User: Which surface of this target, a GatB/YqeY domain-containing protein from Erysipelotrichaceae, does the 64-residue minibinder cover?

Target: MTFLEDLRKANIQAMKDKDTLKKGVYSLLISAINLAEKEKGEPLTNEEAIKYVQKEVKQTKESLDLTPQDRTDLIEEAKKKIELLESYLPKQLNVEELEKEIQVFMAEHGLEPIKKNQGEIMKGLMAKLQGATDGKSLNIALAKILK

Starting binder: SEDERRKRDIRRKMRKFQRDLARRQELLAKLLADGDASGDSIQAIRDLIAYYTEILEIAQAQEQ

Backbone model:
């Protein structure tokens, strides 16, 4: 069973439930993946399709950065979208777990925790931890370590 | 100054969010041109775009 098939099944259930939030999220993902498959000329792998989930998580988290704190209605909706989307991703690493991963990566590559090396550390860890973190979370953890 | 740096950071985040929103609008345009997407799917995507557009408009108004 492919990831796209899972999304279609979930979207049918969301339509039956009249769950507007799920319908919107699933419809966007299904449509984006379908278009990508037409461009590729063959089905996407589950790994390729899951990247669309990661993109949507990123944009929804960015919307929280722009949302006034007194707009709790908008904040709650964004949190519900993130929770739904992240249920399709590997368990997300918290700040403490990210700090440990940064230290492991630096030790493996002989890198010091200085701003000069920030770009290399970020690029390597985004690749290593693909799906389990995002750039904002990793930057927060890295900022605690950089000298 | 710290205030100038904070304002530049906010504007950078708004420009990135605006570009990402424009990509969602491009997806919608492609789906309409393709003609294969259902009316329910099109409306759900329009509603999602409207949600993000409201957030952007609120953020822009607070920068004034």

Reply: It covers a mostly helical face, with the target's L28 and L35 toward one end and its L66, P68 and L74 toward the other. Polar target residues such as Q59 and S63 lie between, and charged ones line the edges. The binder lays two helices across this face. All structures and binding effects here come from computation, not measurement. Each step is compared with the template, the best design so far.

User: What does Q62E do?

Reply: The binder's Q62, on helix 2, rests against the target's P68. Predicted binding stays about the same, so the template is kept. Glutamate makes the same contact, which suggests that it tolerates a charge.

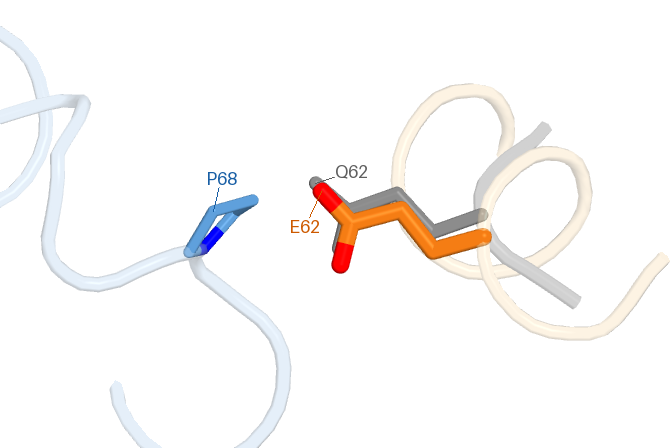
Q62E beside the target's P68, with the old side chain in gray, the new one in orange and target residues in blue. In every panel, a dashed line is a polar contact in that particular model; the discussion ignores those that don't recur across predictions.

User: And L48W?

Reply: L48, on helix 2, touches the target's L28. The change is computed to be neutral and is not carried forward. Tryptophan reaches the target's G24 and V25 as well as L28, but covering more surface brings no evident benefit.

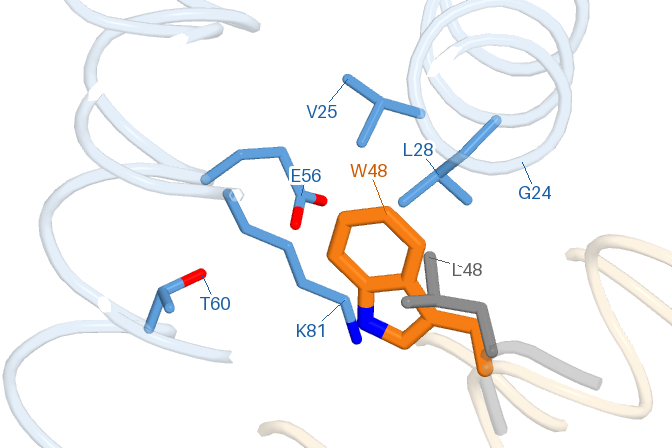
L48W among the target's G24, V25 and L28.

User: What about K16D with A59S?

Reply: K16, on helix 1, forms a salt bridge with the target's E62, and A59, on helix 2, sits against the target's L66. Affinity is expected to hold level, and the template stays. Both new side chains only graze those partners, so neither original contact seems essential.

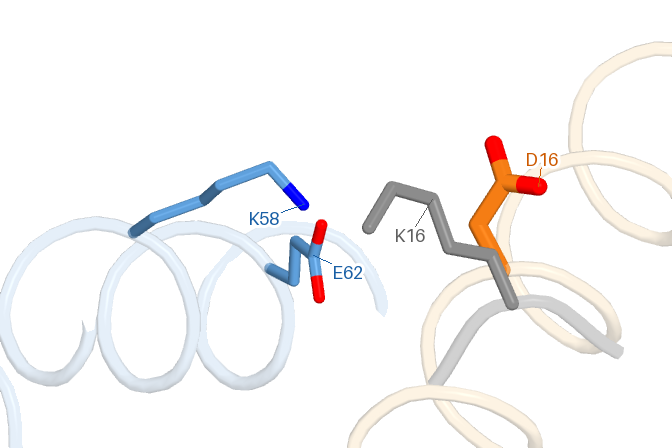
K16D near the target's K58 and E62.

User: How do S41N and Y51F fare together?

Reply: Both are on helix 2. S41 brushes the target's S27, while Y51 lies against the target's L74 and E77 and hydrogen-bonds to the backbone of its L74 and A78. The pair is predicted to bind about as tightly as the template and is set aside. N41 hydrogen-bonds to the target's S27. F51, lacking the hydroxyl, loses the backbone bonds but contacts the target's L74, E77, A78 and K81. Gains and losses may cancel.

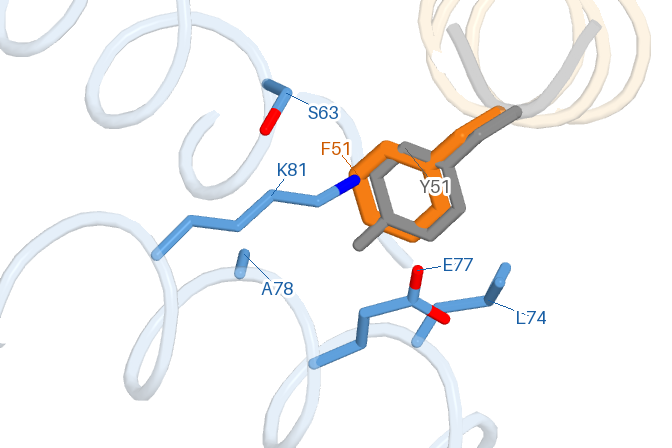
Y51F with the target's L74, E77, A78 and K81.

User: What happens with K16Y?

Reply: The binder's K16 pairs with the target's E62 but also sits near the like charge of the target's K58. The computed effect is neutral, leaving the template as it is. Tyrosine hardly reaches E62, and the binder's E54 loses its salt bridge to the target's R71. Lysine's attraction and repulsion may roughly offset each other, which would also fit K16D.

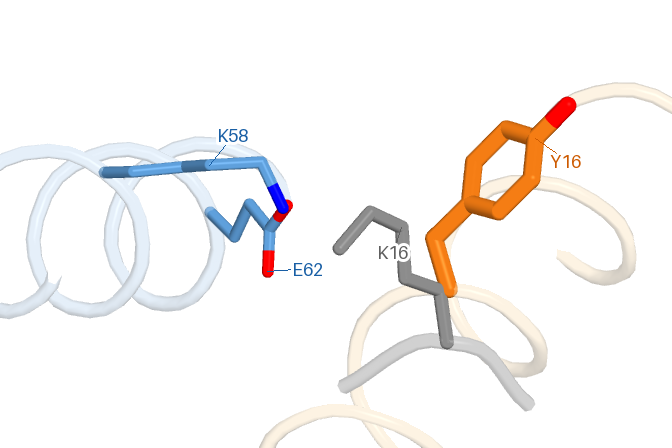
K16Y alongside the target's K58 and E62.

User: And K30S?

Reply: K30, on helix 1, leans on the target's L35. No real shift in affinity is expected, so lysine stays. Serine still touches L35, suggesting that this contact does not need a long side chain.

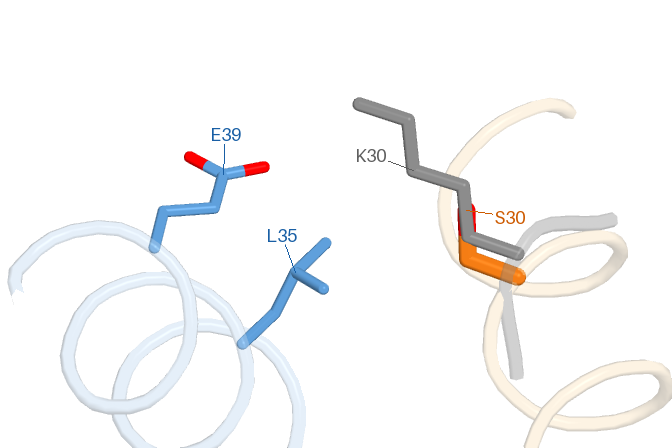
K30S by the target's L35 and E39.

User: What comes of E54D with A59I?

Reply: On helix 2, E54 forms a salt bridge with the target's R71, and A59 meets the target's L66. This variant is predicted to bind more weakly and is dropped. D54 has no lasting target contact, while I59 touches the target's L66 and P68, and the binder's M14 leaves L66. Aspartate may be too short for the bridge, or isoleucine may crowd its neighbors; the step cannot separate the two.

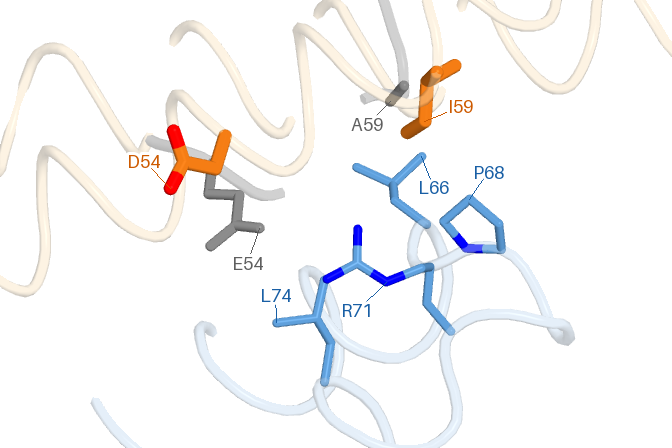
A59I and E54D with the target's L66, P68 and R71.

User: How about I58L?

Reply: I58, on helix 2, lies against P68 in a target loop. The change is expected to enhance affinity, and this design becomes the template. Leucine keeps that contact and adds the target's R71. It is the same size as isoleucine but branches farther from the backbone, which may fit the loop better and generally suits a helix.

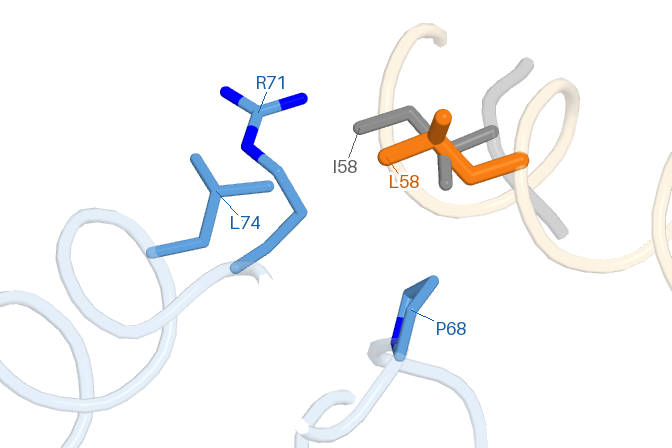
I58L beside the target's P68, R71 and L74.

User: What do D20N and R23D do?

Reply: Both are on helix 1. D20 touches the target's Q59 and lies near the negative charge of its E62, while R23 has no stable partner on the target. The pair is predicted to bind more tightly, and both changes enter the template. N20 keeps Q59 and hydrogen-bonds to E62, and D23 forms a salt bridge with the target's K55. Better charge matching plausibly outweighs two lost links, from the binder's K13 and R24 to the target's D65 and Q59 respectively. This step alone cannot credit either change.

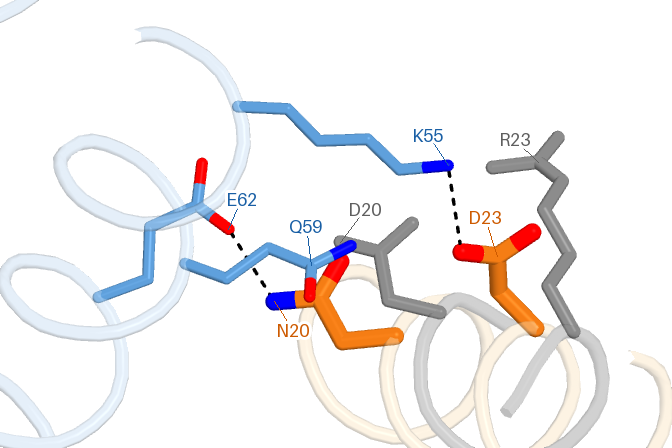
D20N and R23D facing the target's K55, Q59 and E62.

User: And N20R with A59F?

Reply: The binder's N20 contacts the target's Q59 and E62, and its A59 touches the target's L66. The combination is computed to be unfavorable and is discarded. R20 forms a salt bridge with E62 but approaches the target's positive K58, and F59 remains on L66. The binder loses D23's salt bridge and the contacts made by its M14 and Q62, so either bulky residue may be disturbing its surroundings.

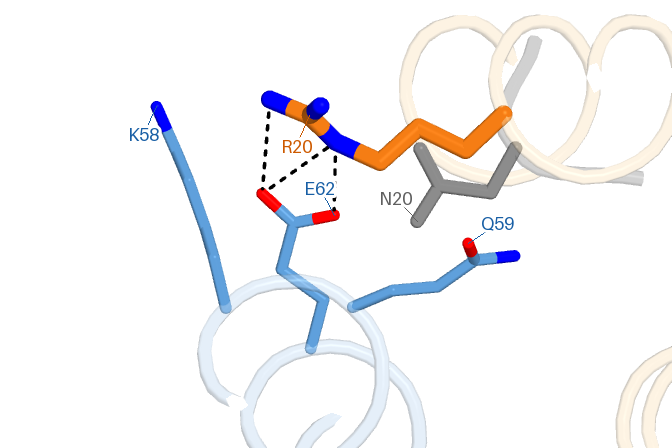
N20R near the target's K58, Q59 and E62.

User: What about D40Y?

Reply: D40, on helix 2, lies against the target's K23 and forms a salt bridge with it. The change is expected to reduce affinity, so aspartate is retained. Tyrosine touches the target's M15 and K23 and hydrogen-bonds to the K23 backbone, while the binder's A44 comes off the target's G24. The new contacts apparently do not repay the lost charge pair.

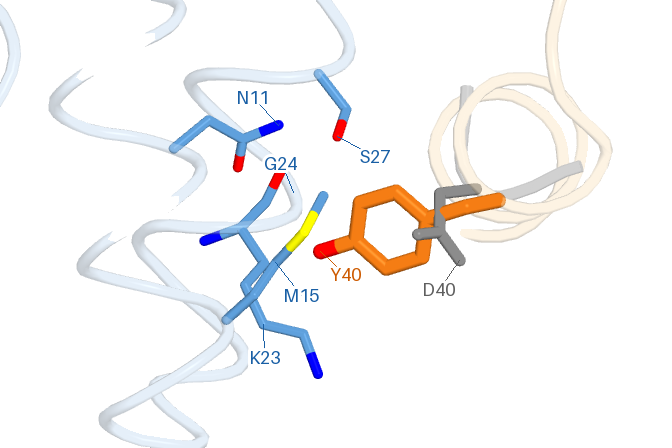
D40Y with the target's M15, K23 and G24.

User: How does N20H with L58Q compare?

Reply: The binder's N20 hydrogen-bonds to the target's E62 and touches its Q59, and the binder's L58 spans the target's P68 and R71. Weaker binding is predicted, and the template stands. Histidine preserves both of asparagine's contacts, although the binder's F17 slips off E62. Q58 keeps only P68. Losing the hydrophobic leucine is a plausible cause, but histidine may contribute.

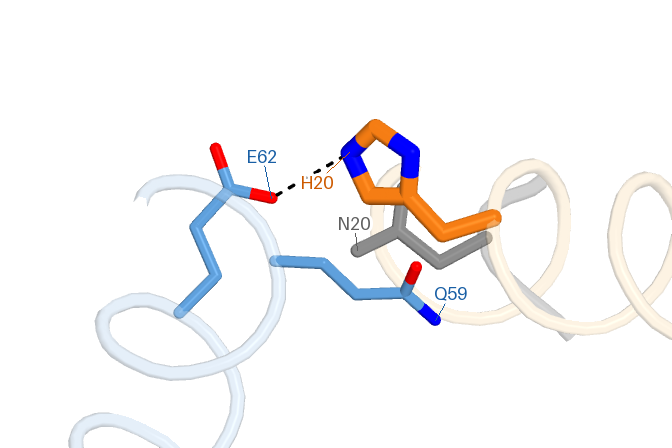
N20H next to the target's Q59 and E62.

User: And N20Y with Y52L?

Reply: N20 has those same two partners, and Y52, on helix 2, only skims the target's E56, Q59, T60 and S63 in this template. The pair is computed to be unfavorable and is not kept. Y20 touches Q59 but makes no hydrogen bond to the target's E62, and L52 just grazes S63. That missing bond could matter, as could placing leucine over a polar patch.

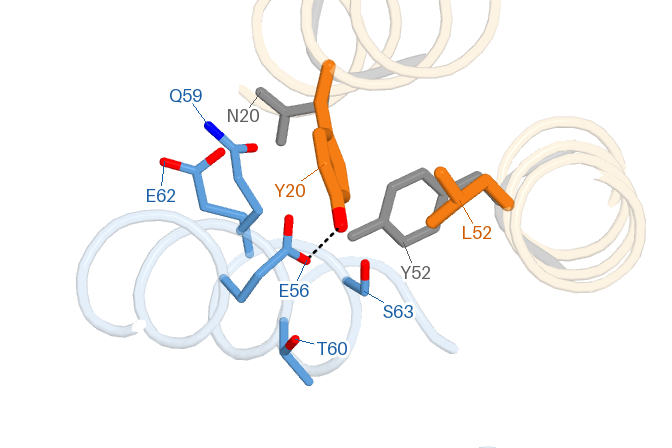
N20Y and Y52L with the target's Q59, E62 and S63.

User: What happens with Y52H and I55R?

Reply: Y52 skims that polar patch, and I55, also on helix 2, rests on the target's L66. This variant is predicted to bind far more weakly, so the template is unchanged. H52 hydrogen-bonds to the target's S63. R55 leaves L66, touches the target's S63 and L74, and hydrogen-bonds to its T67 and the L74 backbone. Burying a charge among leucines may cost more than these bonds return, though losing the tyrosine could share the blame.

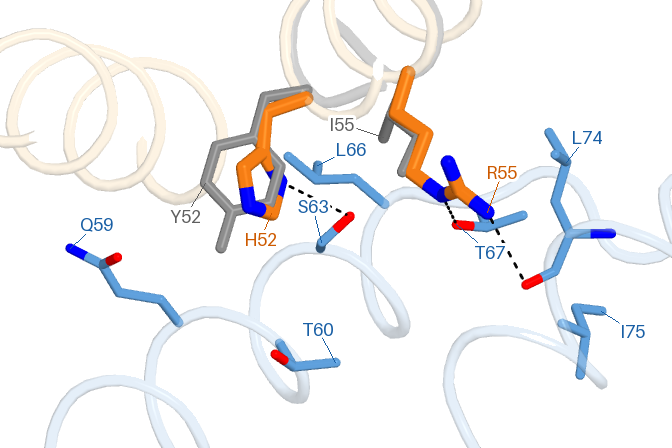
I55R and Y52H among the target's S63, L66, T67 and L74.

User: What does L48V do?

Reply: The binder's L48 sits on the target's L28. The change is computed to be favorable, and valine joins the template. It still touches L28, while the binder's D23, S41 and Y51 gain hydrogen bonds to the target's Q59, S27 backbone and S63 respectively. Y51 gives up its bond to the target's L74 backbone, and the binder's M14 leaves the target's L66. A smaller residue may let the helices settle differently, but tryptophan was tolerated, so size alone does not explain the result.

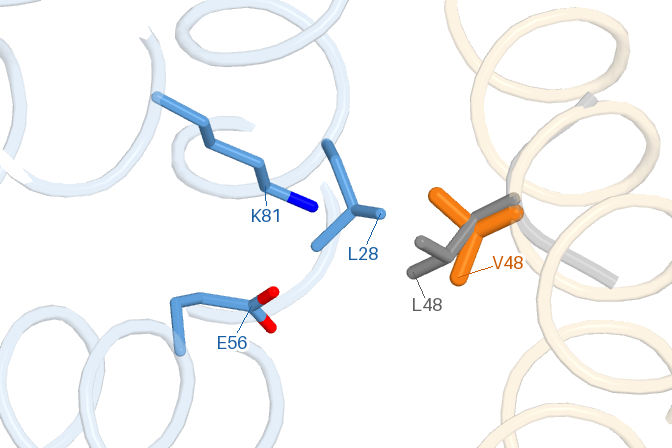
L48V with the target's L28, E56 and K81.

User: How about R24K?

Reply: R24, on helix 1, forms a salt bridge with the target's E56, close to its positive K55. Predicted affinity is essentially unchanged, and arginine stays. Lysine keeps the bridge, touches the target's L28 and hydrogen-bonds to its Q59, while the binder's S41 loses its hydrogen bond. Either positive residue seems to serve.

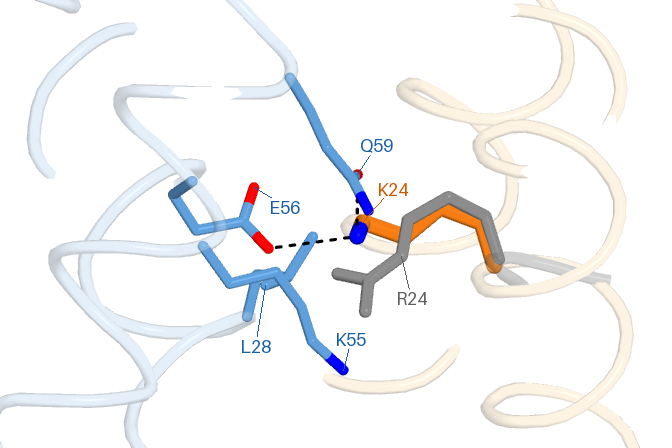
R24K near the target's L28, K55, E56 and Q59.

User: And N20D?

Reply: The binder's N20 touches the target's Q59 and hydrogen-bonds to its E62. Restoring aspartate is computed to make little difference, so the template keeps asparagine. D20 still meets Q59 but puts a like charge near E62, and the binder's K16 loses its salt bridge there. Since this is tolerated, R23D probably supplied more of the earlier paired gain, although the template has since acquired V48.

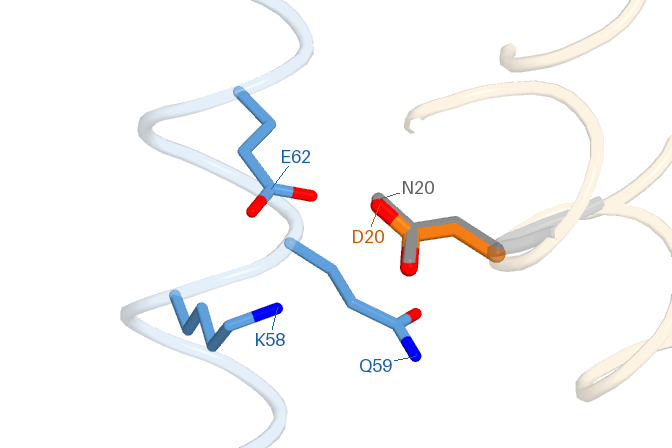
N20D beside the target's K58, Q59 and E62.

User: Which design is best overall?

Reply: The one carrying D20N, R23D, L48V and I58L. It is predicted to bind far more tightly than the start, and its interface is modelled with confidence.

Final binder: SEDERRKRDIRRKMRKFQRNLADRQELLAKLLADGDASGDSIQAIRDVIAYYTEILELAQAQEQ

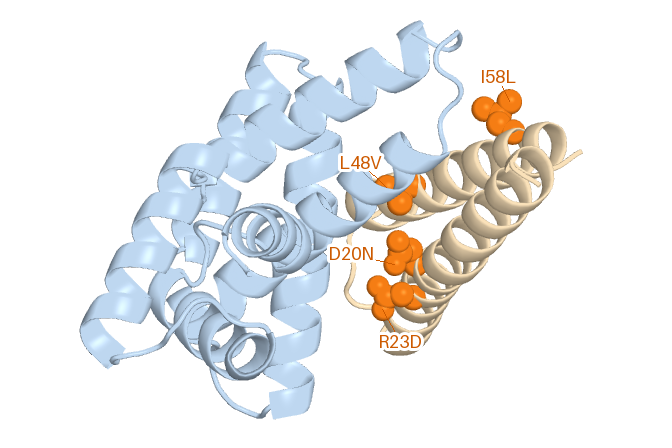
The whole final complex, with the target in pale blue, the binder in pale orange and side chains that differ from the start as orange spheres.

User: What does this target want from a binder?

Reply: The predictions favor hydrophobic contacts bordered by matched charges. The binder's F17, I55 and A59 gather around the target's L66, with leucine at binder position 58 against the target's P68. The binder's I45 and V48 cover the target's L28, and its L27 and L31 meet the target's A32 and L35, though F17, L27, L31 and I45 were never varied. In the polar middle, the binder's Y51 and Y52 hydrogen-bond to the target's S63 and Q59.

Around the edge, the predictions favor acidic residues at binder positions 23, 40 and probably 54, facing the target's K55, K23 and R71. Either arginine or lysine at 24 can face the target's E56, and binder positions 16, 30 and 62 appear tolerant.

They argue against trading the salt bridge at binder position 40 for aromatic contact. Less certainly, because the changes came in pairs, they disfavor arginine at 55, glutamine at 58, aspartate at 54, replacing Y52, and bulky residues at 20 or 59. Extra contacts alone do not reliably improve predicted affinity.